User: The target is a type II toxin-antitoxin system RelE/ParE family toxin: MAEYHLEIGRSAERELENLEPRLGRRILASIETLASVPRPRQARKLVGSANSFRLRIGQYRVLYQVDDNTRIVTVVAIGHRRDIYR
The starting nanobody is: QVQLQESGGGLVQPGGSLRLSCAASGFTLELWSVGWVRQAPGEGREWVSAIMVTGETIYYADSVKGRFTIARDNVKNTLYLLMDSLKSDDTAVYYCARSRLFARLRLENVAYWGQGTQVTVSS

Modelled complex:
Amino acid sequence: MAEYHLEIGRSAERELENLEPRLGRRILASIETLASVPRPRQARKLVGSANSFRLRIGQYRVLYQVDDNTRIVTVVAIGHRRDIYR
Amino acid sequence: QVQLQESGGGLVQPGGSLRLSCAASGFTLELWSVGWVRQAPGEGREWVSAIMVTGETIYYADSVKGRFTIARDNVKNTLYLLMDSLKSDDTAVYYCARSRLFARLRLENVAYWGQGTQVTVSS
């Protein structure tokens, strides 16, 4: 099974950069697994979208998109649950 | 504010060794793809070595394999390049660089550059 290629939006990348190192490591590790398992059981599909998903990591959320044709997972947002609006 | 500060360059004889250092501030070094890019006189820039965050894979250019070793110290937030068996062809300005996360190791994907440190291998 070929793995998915990971991509990240600039704002999400900036959010990851600003996180406390231990939390940043947890979030990065979770994102990396999406290359092998783009739709893990703990991911929630977002309402009104065919290919958008949310991971919950502590108080933080990772929003991402999966394109099965190109085999690309794009992390579009990372944020605290109070700041991340759906 | 992301900053990268190189040091450790200098003049060395062929066959000699140098250790370059890159002190990183404003981000946690171990969470990013970081490495060394060099530019020889009259040449373009080229990736020499990098630690890729995905899978913690290490890249070396063919011209330096077996002679150069990249390493990082997560406590000091510092990246190193240990250069052994130096040749005149290794003469260049060496830059510390941080790539866009998950991007392919290409110059266009470098997000942050250091100021560079000169390495000169005299014949």
Where do they meet?

Expert: The site spans a target strand, L6 to I8, and helical residues from R10 to E32. It combines hydrophobic side chains such as I8 and L28 with acidic E13 and E17 and basic R25. The binder reaches it mainly through CDR1 and CDR3. Numbering is sequential along each chain. All structures and binding changes here are computed, not measured.

User: Suppose W32F were present. Would the nanobody become a poorer binder?

Expert: No, it is predicted to be a better one. In CDR1, W32 lies against target E13 and E17. Phenylalanine keeps both and also reaches target L16, so the smaller ring may fit more snugly, although binder R100 loses some contact with E13. This variant becomes the baseline.

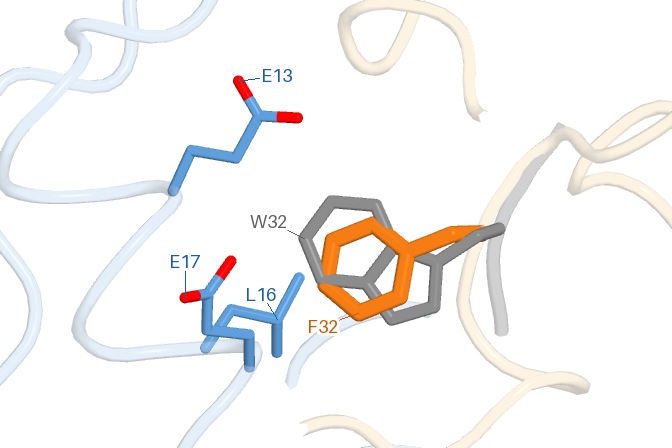
W32F beside target E13, L16 and E17, with the old side chain gray, the new one orange and target residues blue. Each close-up shows one of several predicted models, with close polar atoms joined by dashes; some don't hold up in repeat predictions, and the text doesn't count them.

User: Is the V53Q+L101F variant going to bind worse?

Expert: Yes, far worse in the prediction. In CDR2, glutamine gives up valine's hydrophobic contact with target L28. In CDR3, F101 reaches target L16 and L28 but loses leucine's backbone hydrogen bond to E13, while binder F102 loses L28. The ring may crowd its neighbour, though either change could be responsible.

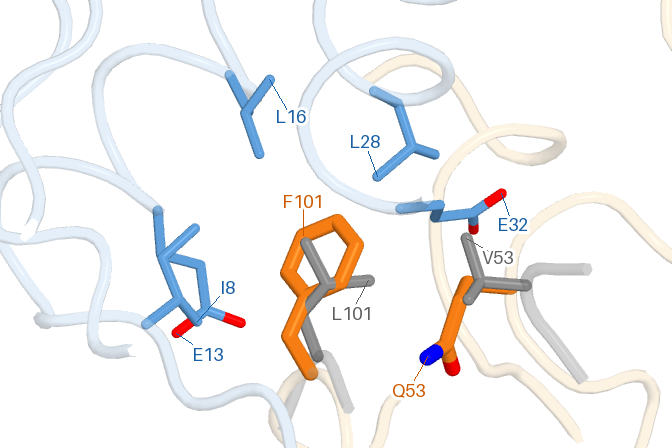
V53Q+L101F with target I8, E13, L16, L28 and E32.

User: Verdict on L31Y?

Expert: Strongly detrimental, as modelled. L31 in CDR1 rests against target G24, R25 and L28. Tyrosine keeps R25 and hydrogen-bonds to the target's P21 backbone, but leaves G24 and L28, and binder F32 loses target L16. It is probably too large for leucine's place on the helix.

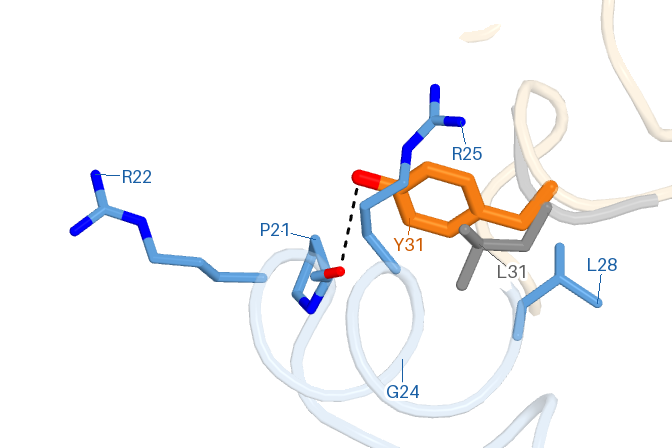
L31Y with target P21, G24, R25 and L28.

User: Would F102H hurt how the binder sticks?

Expert: Yes, it's predicted to hurt badly. F102 in CDR3 bridges the target's strand, at L6, E7 and I8, and its helix, at L28 and I31. Histidine keeps L6 and I8 and adds a hydrogen bond to target E32, apparently a poor exchange for that hydrophobic bridge.

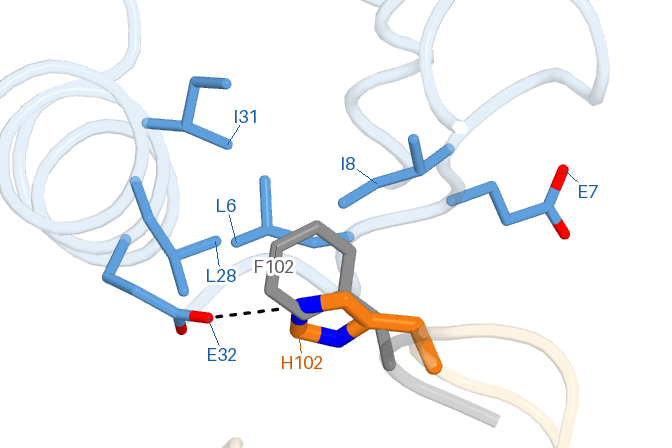
F102H with target L6, E7, I8, L28, I31 and E32.

User: Suppose V53A+T54L were present. Would binding be poorer?

Expert: No, it is expected to be better. A53 largely gives up valine's contact with target L28, but L54 covers L28 and A29, where threonine only grazed target E32. Binder R98 also gains contact with target E17. Leucine plausibly gives CDR2 a better hydrophobic hold, though neither change is isolated. The baseline is now W32F+V53A+T54L.

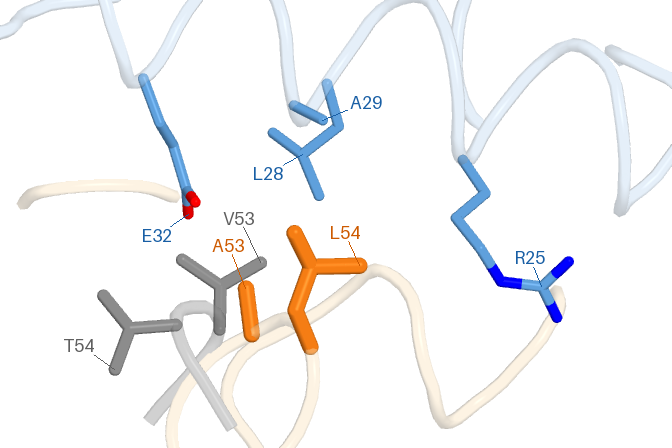
V53A+T54L with target R25, L28, A29 and E32, the old binder laid onto the new pose.

User: Is F32R+R98Y going to bind worse?

Expert: Yes, the prediction is far worse. R98 in CDR3 forms salt bridges with target E13 and E17, which tyrosine cannot. R32 takes up both bridges but loses phenylalanine's contact with target L16. Moving the charge to another loop seems not to replace the original arrangement.

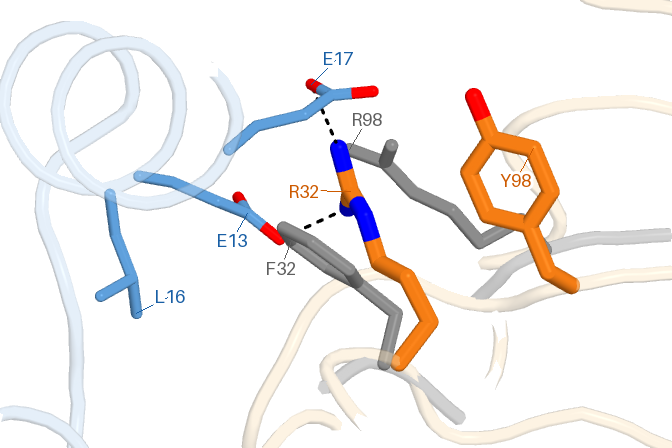
F32R+R98Y with target E13, L16 and E17.

User: Verdict on R98I+F102R?

Expert: Predicted to be strongly detrimental. The model cannot place this variant reliably, so its contacts are unknown. Chemically, it removes the charge paired with target E13 and E17 and puts one where F102 meets hydrophobic target L6, I8, L28 and I31. Either could be costly.

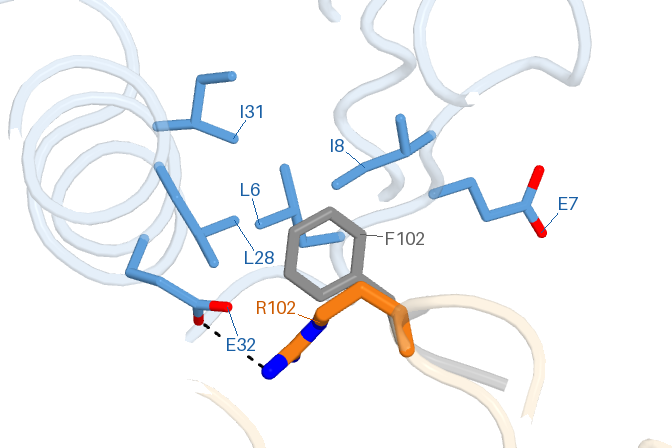
F102R with target L6, I8, L28, I31 and E32.

User: Would T28S+S99L hurt binding?

Expert: No, no real effect is expected. In CDR1, S28 sits closer to target P21 than threonine does, while CDR3 position 99 only brushes target E13 either way. Binder L54 and L101 gain contact with target R25 and L28 respectively, but R100 loses its salt bridge to E13. These shifts may cancel, and the baseline stays.

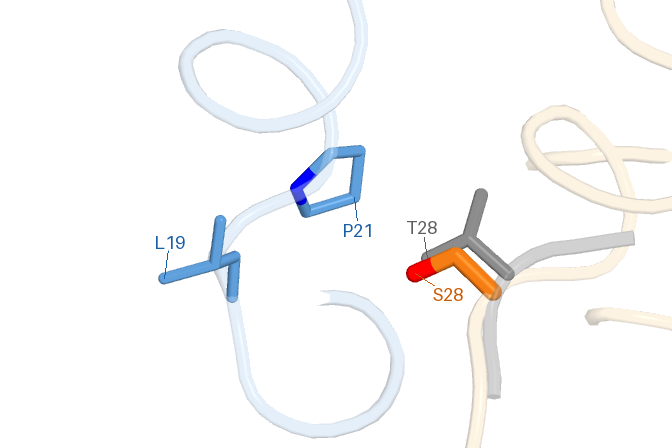
T28S with target L19 and P21.

User: With F32Y+L54R, would this be a poorer binder?

Expert: Yes, a poorer one by prediction. Y32 only skims target L16 and E17, where phenylalanine sits closely, and binder L31 loses target G24. R54 trades leucine's contacts with target L28 and A29 for a salt bridge to E32. Both changes add polarity where nonpolar contact seems preferred, but their effects cannot be separated.

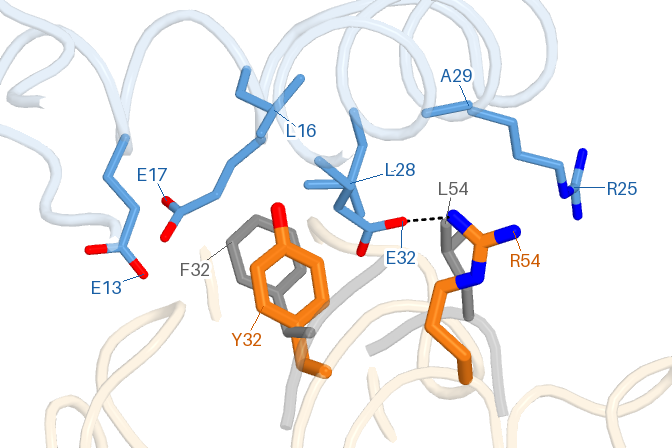
F32Y+L54R with target L16, E17, L28, A29 and E32.

User: Is T28S+A53P going to bind worse?

Expert: No, about equally, as computed. Binder position 28 stays at the fringe of target P21, and position 53 at the fringe of target L28 and E32, which may explain the tolerance. Binder L54 gains contact with target R25, but neither change is kept.

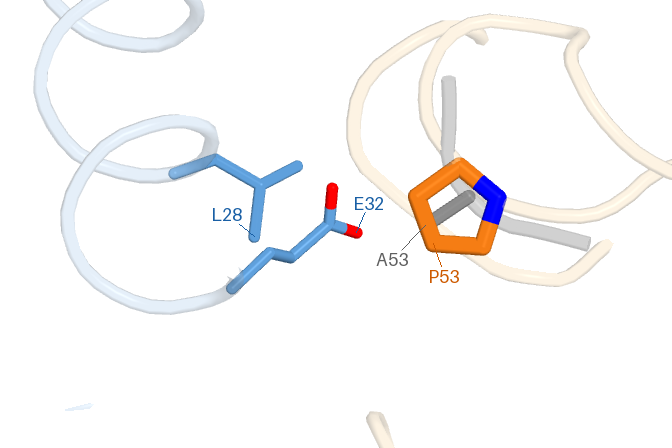
A53P with target L28 and E32.

User: Verdict on G26H+R100E?

Expert: Detrimental in the model. CDR1 position 26 hardly meets target E17 before or after. R100 in CDR3, despite lying near the target's positive R10, hydrogen-bonds to its I8 backbone and pairs with E13. Glutamate loses both interactions and brings a negative charge near E13, making it the likelier cause.

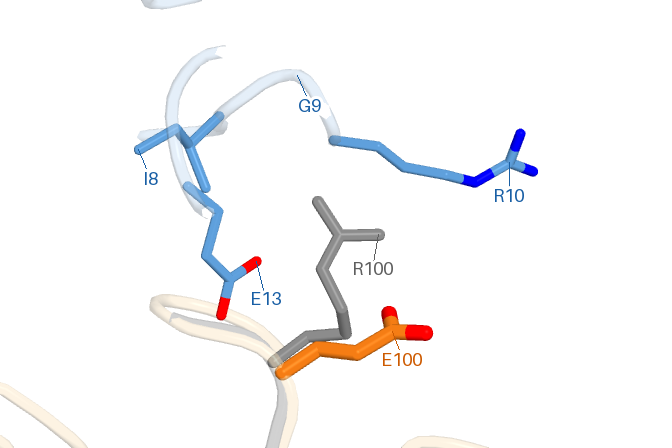
R100E with target I8, G9, R10 and E13.

User: Would A53G+L101P hurt how it sticks?

Expert: Yes, it's predicted to hurt. P101 still meets target I8 and E13 but loses the backbone hydrogen bond to E13, consistent with proline lacking an amide hydrogen. G53 loses only a faint contact with target L28, though it might also loosen CDR2.

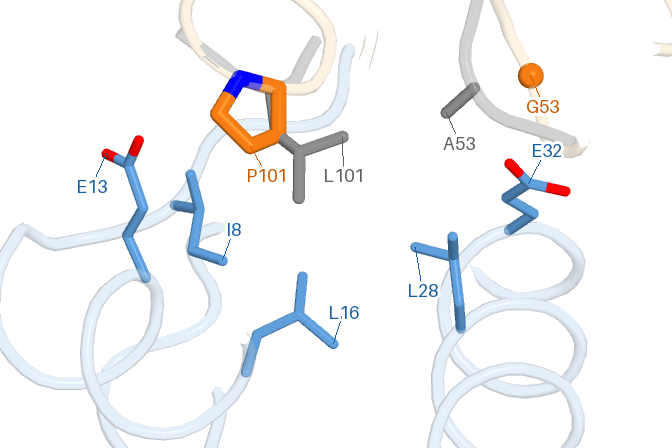
A53G+L101P with target I8, E13, L28 and E32.

User: Suppose T28A were present. Would binding suffer?

Expert: No, it is expected to be about as good as before. Alanine settles against target P21, which threonine only grazes, and binder L54 picks up target R25. Threonine's hydroxyl appears dispensable here. The baseline is unchanged.

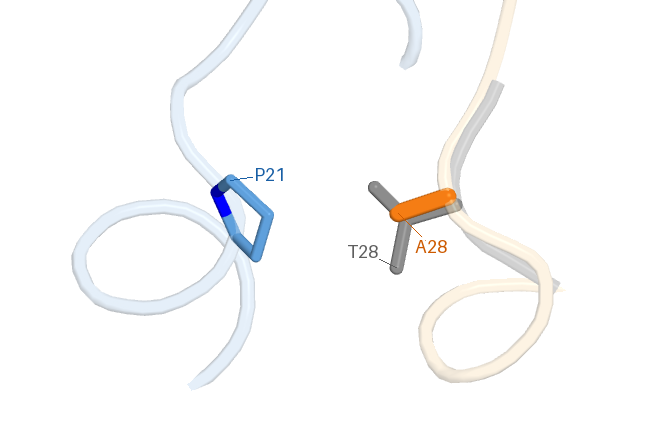
T28A with target P21.

User: Is the L31D+R100G variant going to bind worse?

Expert: Yes, far worse by prediction. No dependable arrangement emerges to explain it. Aspartate puts a charge where leucine covers target G24, R25 and L28, and glycine removes the side chain that engages target I8 and E13, so both loops plausibly lose their grip.

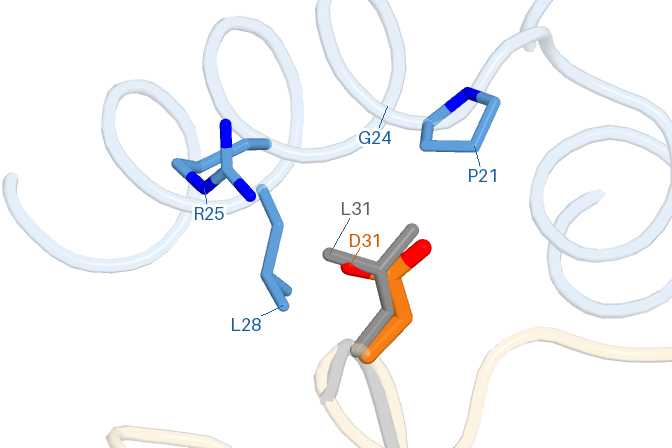
L31D with target P21, G24, R25 and L28, the variant laid onto the earlier design's pose.

User: Verdict on E30Y?

Expert: Detrimental, as computed. E30 in CDR1 forms a salt bridge with target R25. Tyrosine still lies against R25 and adds a hydrogen bond to the target's P21 backbone, but that apparently does not repay the lost charge pairing.

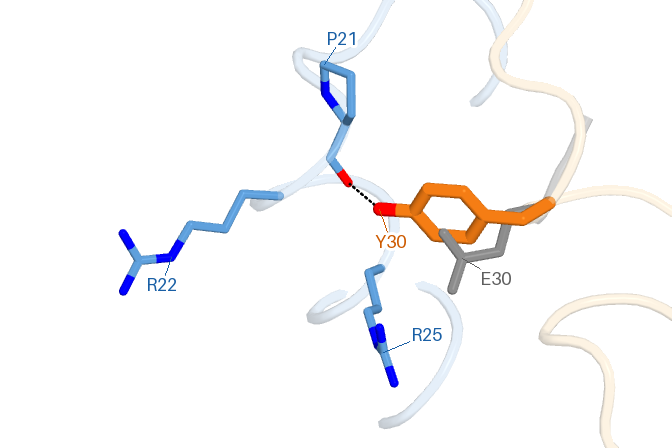
E30Y with target P21, R22 and R25.

User: Would A53Y hurt binding?

Expert: No, the model suggests no real effect. Tyrosine lies against target L28 and E32, which alanine scarcely reaches. Binder L101 gains contact with L28 while binder L31 loses it, so coverage may simply be redistributed. The baseline keeps alanine.

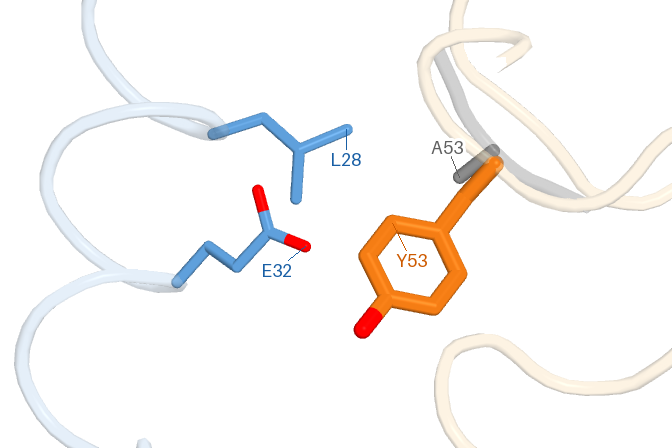
A53Y with target L28 and E32.

User: Suppose L31I+F102H were present. Would it become a poorer binder?

Expert: Yes, a far poorer one is predicted. I31 keeps target G24 and R25 but loses L28. H102 again exchanges target E7, L28 and I31 for a hydrogen bond to E32. Added contacts from binder L54 to E32 and R100 to E13 do not rescue it. F102H is very damaging alone, so isoleucine's share is unclear.

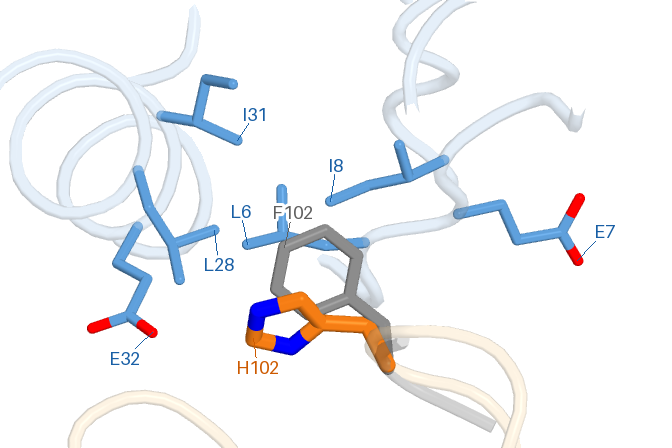
F102H with target L6, E7, I8, L28, I31 and E32.

User: Which design is best overall?

Expert: W32F+V53A+T54L, which has a confidently modelled interface and is predicted to bind far better than the start: QVQLQESGGGLVQPGGSLRLSCAASGFTLELFSVGWVRQAPGEGREWVSAIMALGETIYYADSVKGRFTIARDNVKNTLYLLMDSLKSDDTAVYYCARSRLFARLRLENVAYWGQGTQVTVSS

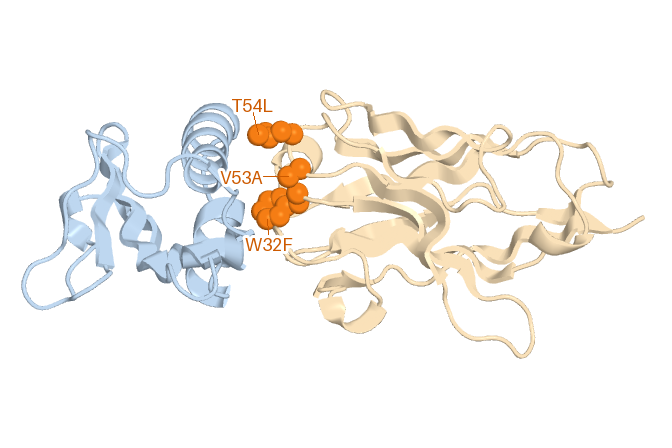
The whole final complex, target pale blue and binder pale orange, with W32F+V53A+T54L as orange spheres.

User: What does this target want from a binder?

Expert: The predictions favor a hydrophobic centre flanked by matched charges. Binder F102 spans the target's strand and helix, L31 covers target G24 and L28, and L101 meets target I8 while keeping its backbone bond to E13. Phenylalanine is preferred to tryptophan at binder position 32, near target L16. Leucine at 54, introduced alongside A53, extends the cover to target A29.

Around that centre, they favor acidic binder E30 facing target R25, and binder R98 and R100 facing the target's acidic E13 and E17 patch, though the evidence for those arginines and for L101 comes from paired changes. Binder positions 28 and 53 tolerate several side chains.

They disfavor polar or charged replacements for the hydrophobic residues, a bulky ring at 31, and giving up a salt bridge or broad nonpolar contact for a lone hydrogen bond.